Mutations in a minibinder against Acinetobacter DinB

The binder covers a surface of the Acinetobacter damage-inducible protein DinB formed by two helices and the loop between them. One part presents aromatic and aliphatic side chains, and the other is rich in lysine and arginine. The binder has 63 residues, with two helices joined by an acidic loop.

Target sequence, which may be one domain of the protein: MDIQTFQLFARYHIWATHQLCISLTNLSDEDFQKNCGLFFHSIFGTLNHLLVAEQHIWFSRFKYGISPKLHLDQILENDRHRLIKRIKKGCYAWQEFIHDLNQTTLDSDIHYTNTRGQNMTLPFAATLLHVFNHATHHRGQITAVMTNLGYQSPELDMLFMLMEDQKI

Starting binder sequence: QSLSDEERLRMVLELLIEMIEAYFNSDGSDDDDEDVEIYTMEEIEAYAELFIELAKKIKAKQQ

All structures and binding outcomes are computer predictions, not measurements. Each variant carries mutations in the best binder so far, called the parent.

1. Glu43Gln with Ala46Tyr is predicted to bind much more weakly than the starting design. In the parent's second helix, Glu43 hydrogen-bonds to target His56, rests against target Leu76 and forms a salt bridge with target Arg86, while Ala46 sits against target Lys69 and Leu70. The variant cannot be placed reliably. Lost charge at 43 or crowding at 46 could be responsible.

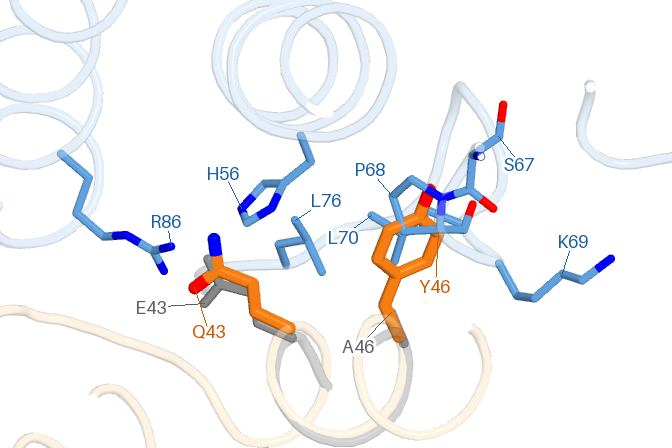
Ala46Tyr and Glu43Gln overlaid on the parent's pose, with old side chains gray, new ones orange, and target residues, including His56, Lys69, Leu70 and Arg86, blue. Each close-up shows one of several predicted models, with close polar atoms joined by dashes; only those that persist from model to model count as bonds in the text.

2. Predicted affinity decreases with Met11Glu, Asp32Glu, Asp35Glu and Tyr47Arg. The parent's Met11, in the first helix, lies against target Lys63 and Tyr64. Its Tyr47, in the second, hydrogen-bonds to target His56 and contacts target Pro68. The new pose is uncertain. Adding charge at these packing sites seems more disruptive than lengthening the loop acids, but the effects are not separated.

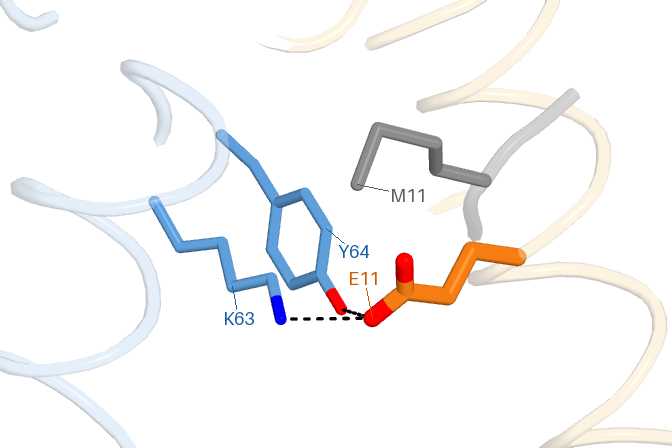
Met11Glu beside target Lys63 and Tyr64.

3. The combination of Met11Ile, Asp35Pro, Glu37Pro and Ala46Leu is less likely to bind, by the model, which finds no dependable arrangement. Prolines may distort the loop where the Asp35 backbone hydrogen-bonds to target Lys89. Alternatively, leucine may crowd target Lys69 and Leu70, or isoleucine may fit target Tyr64 less well than methionine.

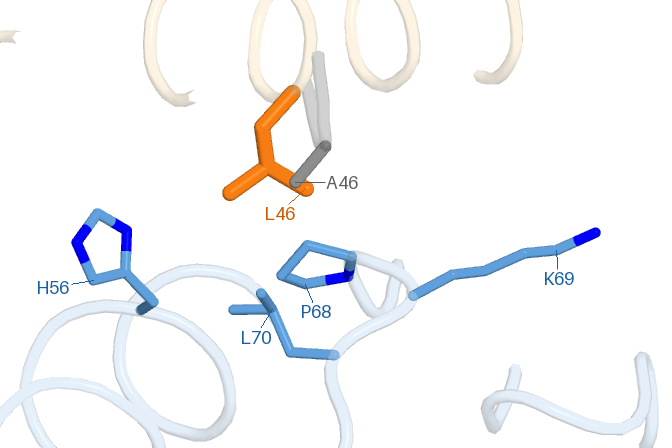
Ala46Leu with target His56, Pro68, Lys69 and Leu70.

4. Asp35Met leaves predicted affinity essentially unchanged and is not retained. Both residues hydrogen-bond to target Lys89 through the binder's backbone, which probably explains why the acidic side chain is dispensable.

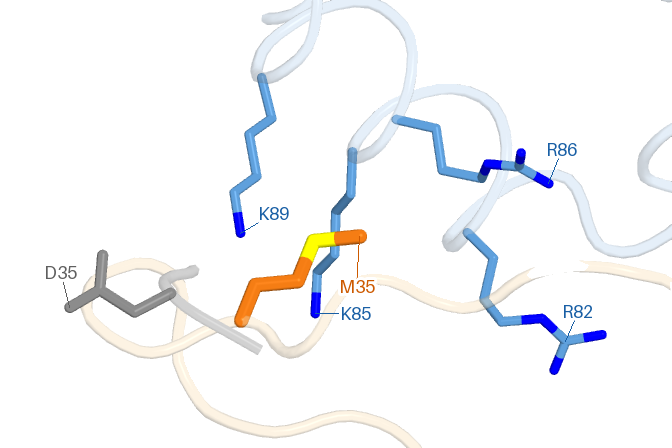
Asp35Met near target Arg82, Lys85, Arg86 and Lys89.

5. Ser2Asn with Ile38Tyr is predicted to bind more tightly and becomes the parent. In the loop, Tyr38 preserves isoleucine's contact with target Arg82 and its backbone hydrogen bond to target Arg86, and also reaches target Lys85. Binder Glu37 gains a salt bridge to target Lys89. A broad ring can lie along long basic side chains, and residue 2 has no stable contact before or after, so tyrosine is the likelier contributor, although it is not tested alone.

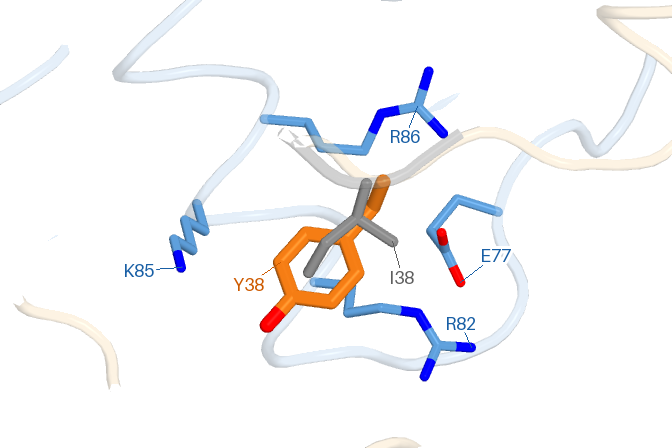
Ile38Tyr among target Glu77, Arg82, Lys85 and Arg86.

6. With Arg8Leu, Asp32Gln, Tyr47Pro and Glu49Asp, predicted affinity decreases sharply. In the parent, Arg8 hydrogen-bonds to the backbone of target Tyr64, Tyr47 hydrogen-bonds to target His56 and Ser60, and Glu49 leans on target Lys69. No trustworthy pose emerges. Leucine and proline cannot supply those side-chain hydrogen bonds, and proline may also break the second helix.

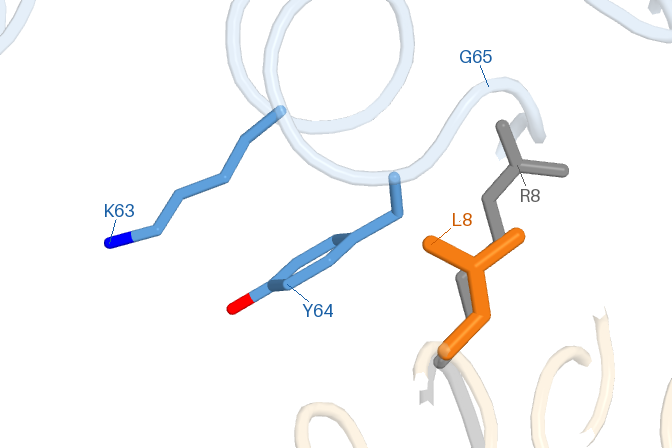
Arg8Leu overlaid on the parent's pose, near target Lys63, Tyr64 and Gly65.

7. Glu37Ala with Tyr47Glu is far less likely to bind, by the model, and its placement is unresolved. Alanine removes the charge that pairs with target Lys89, while glutamate replaces the ring lying against target His56 and Pro68. Either loss may matter.

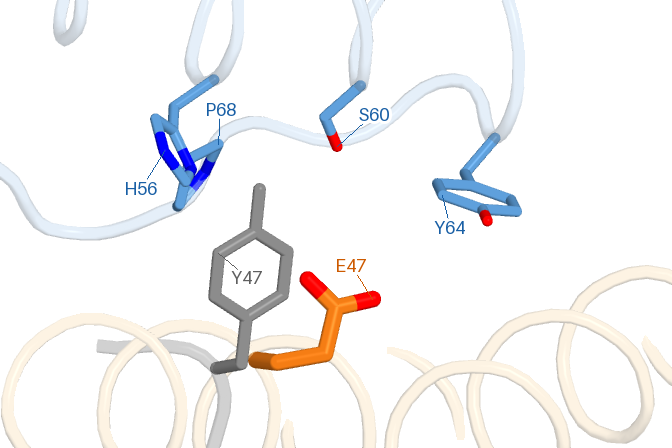
Tyr47Glu with target His56, Ser60, Tyr64 and Pro68.

8. Tyr47Asn alone is predicted to bind much more weakly, which ties a large loss to this position. There is no reliable structure to inspect. Asparagine can form hydrogen bonds, but is probably too short to reach target His56 and Ser60 or to cover target Pro68 as tyrosine does.

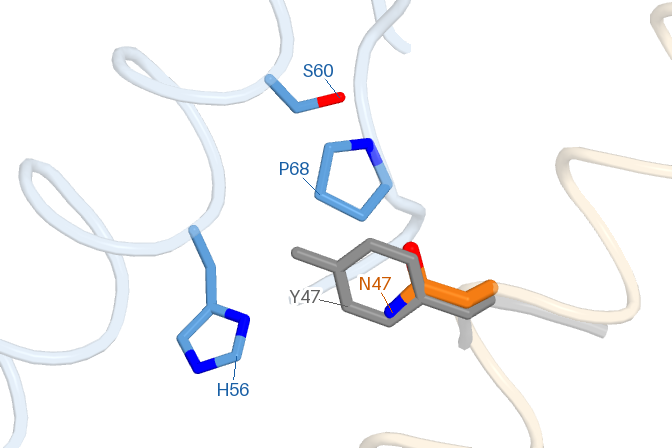
Tyr47Asn with target His56, Ser60 and Pro68.

9. Tyr47Ile greatly decreases predicted affinity and likewise leaves the pose uncertain. Isoleucine offers target His56, Ser60 and Pro68 neither a flat ring nor a hydroxyl. Together with the asparagine result, this suggests that neither polarity nor hydrophobicity alone is sufficient here.

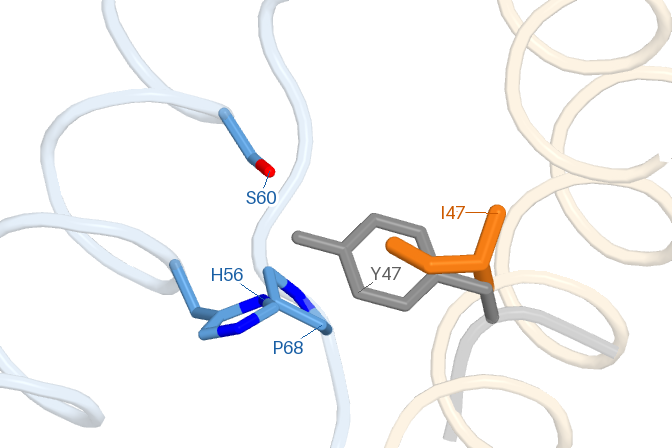
Tyr47Ile with target His56, Ser60 and Pro68.

10. Gln1Met with Ile58Val is about as likely to bind as the parent, by the model, and is not kept. Gln1 only grazes target Thr105, and methionine finds no lasting partner. Position 58, late in the second helix, makes no stable target contact with either side chain.

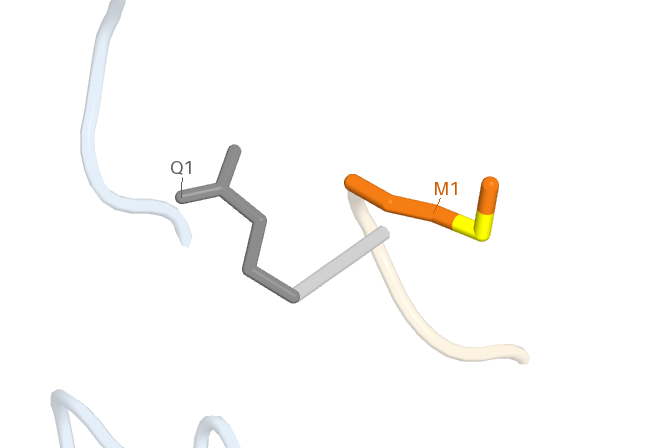
Gln1Met, with the parent overlaid on the new pose and no target residue close enough to draw.

11. Asp32Val with Val36Asp has little effect on predicted affinity, and the parent stands. Loop position 32 remains without a stable contact. Val36 only brushes target Lys85 and Lys89, whereas Asp36 makes a backbone hydrogen bond to the latter. The contacts do not explain why this brings no benefit.

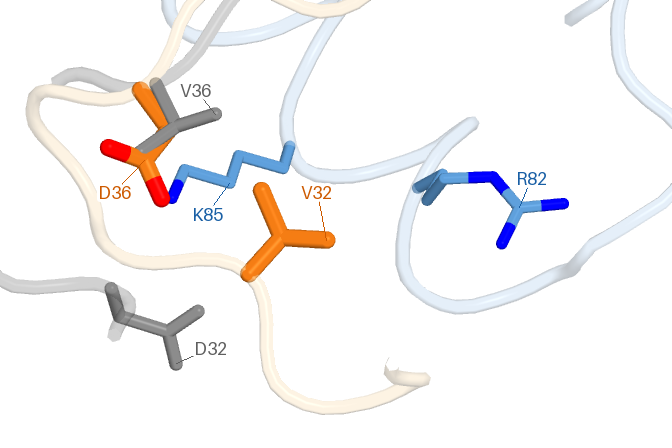
Val36Asp and Asp32Val with target Arg82 and Lys85.

12. Leu50Val is predicted to bind much more tightly and is carried forward. From the second helix, leucine contacts only target Ile66, whereas valine meets target Ile66, Pro68 and Lys69. Binder Arg8 gains hydrogen bonds to the backbones of target Gly65 and His111, while binder Thr40 loses its bond to the backbone of target Leu76. The shorter side chain plausibly lets the helix settle closer to the target loop, with adjustments across the interface.

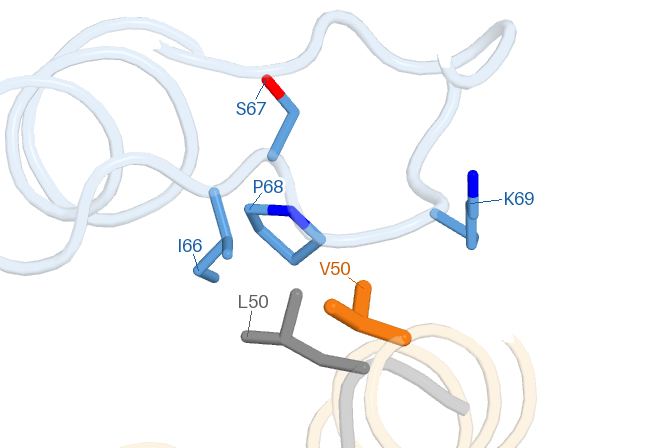
Leu50Val beside target Ile66, Ser67, Pro68 and Lys69.

13. Gln1Met with Met11His is predicted to bind about as tightly as the parent and is not adopted. Histidine rests against target Tyr64 as methionine does, suggesting that a ring can replace the flexible chain. Residue 1 stays at the margin, near target His111.

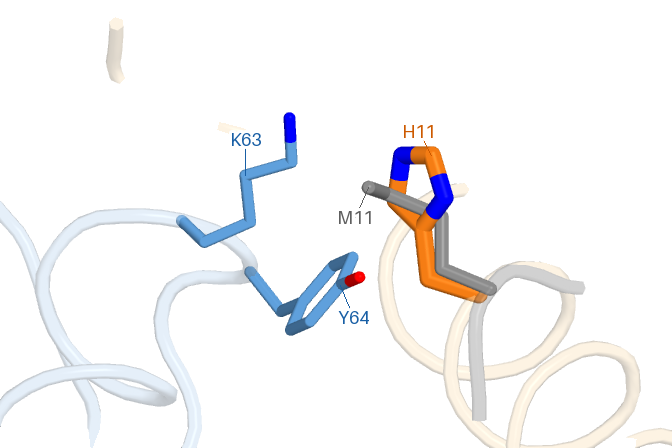
Met11His beside target Lys63 and Tyr64.

14. For Tyr47Phe with Glu49Arg, predicted affinity decreases. Phenylalanine keeps a ring against target Ile66 and Pro68, but loses the packing with target His56 and the hydrogen bonds to target His56 and Ser60. Arg49 still contacts target Lys69, now bringing like charges together. Binder Arg8 also loses its bond to the backbone of target Gly65. The missing hydroxyl, the charge reversal or both may account for the result.

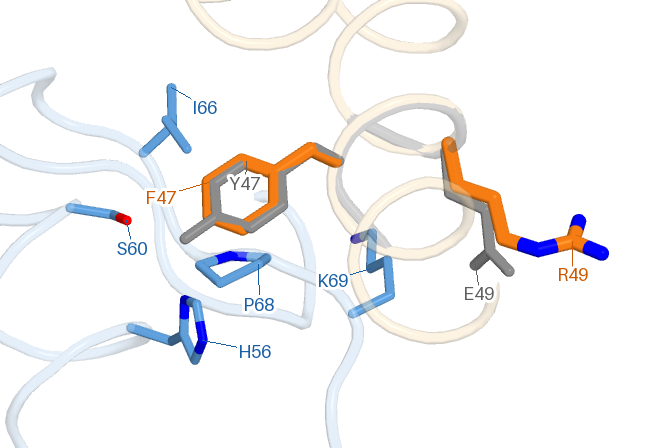
Tyr47Phe and Glu49Arg with target His56, Ser60, Ile66, Pro68 and Lys69.

15. Predicted affinity increases with Leu3Phe, Met11His, Ser26Asp and Glu42Asp, and this variant becomes the parent. In the loop, Asp26 forms a salt bridge with target Arg82 where serine has no stable contact, and binder Glu34 gains a backbone hydrogen bond to target Lys89. Phe3 and His11 maintain contact with target Tyr64, and Asp42 remains peripheral. The new charge pair is a plausible cause, as is aromatic packing by Phe3, but neither is isolated.

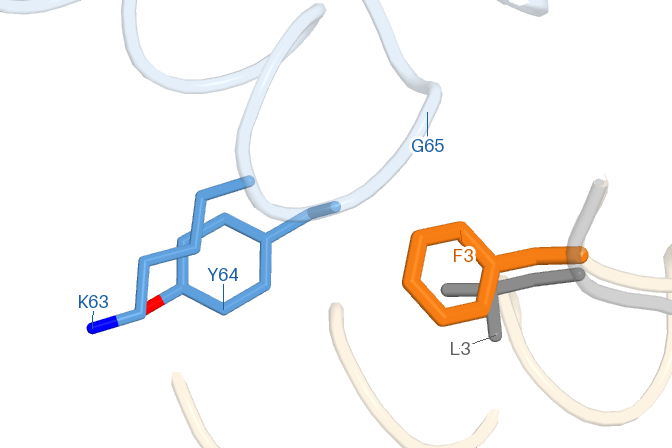
Leu3Phe near target Lys63, Tyr64 and Gly65.

16. Gln1Met alone makes no appreciable difference to predicted affinity and is not retained. Methionine adds glancing contacts with target Phe62 and Phe97, and binder Phe3 now meets target Lys63. These additions at the rim appear too slight to matter.

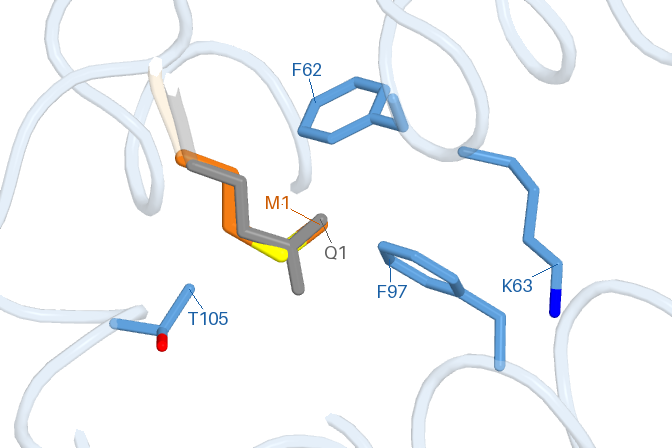
Gln1Met near target Phe62, Lys63, Phe97 and Thr105.

The best design overall is variant 15, which carries Ser2Asn, Leu3Phe, Met11His, Ser26Asp, Ile38Tyr, Glu42Asp and Leu50Val. It is predicted to bind much more tightly than the starting design, and its interface is modelled with confidence.

Its sequence: QNFSDEERLRHVLELLIEMIEAYFNDDGSDDDDEDVEYYTMDEIEAYAEVFIELAKKIKAKQQ

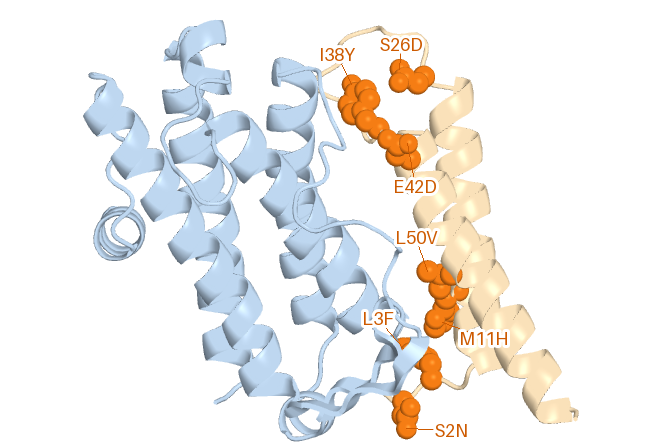
The whole final complex, with the target pale blue, the binder pale orange and side chains that differ from the start as orange spheres.

Against this target, the predictions favor a second helix fitted closely to target His56, Ser60 and the loop from Ile66 to Leu70. Binder position 47 is best served by tyrosine, which combines ring packing with hydrogen bonding, and position 50 by valine rather than leucine. A small residue at 46 and glutamates at 43 and 49 also appear suitable, although that evidence comes from combined mutations.

On one flank, the favored design covers target Tyr64 with Phe3, His11 and Leu15 and reaches the target backbone with Arg8. On the other, its loop meets target Arg82, Arg86 and Lys89 with the acids Asp26 and Glu37, the ring of Tyr38 and backbone hydrogen bonds. The substitutions in variants 4, 10, 11 and 16 suggest latitude at binder positions 1, 32, 35, 36 and 58. The predictions argue most clearly against replacing Tyr47, and more tentatively against bulk at 46, prolines in contacting segments and loss of the acidic side chains that pair with the target's basic residues.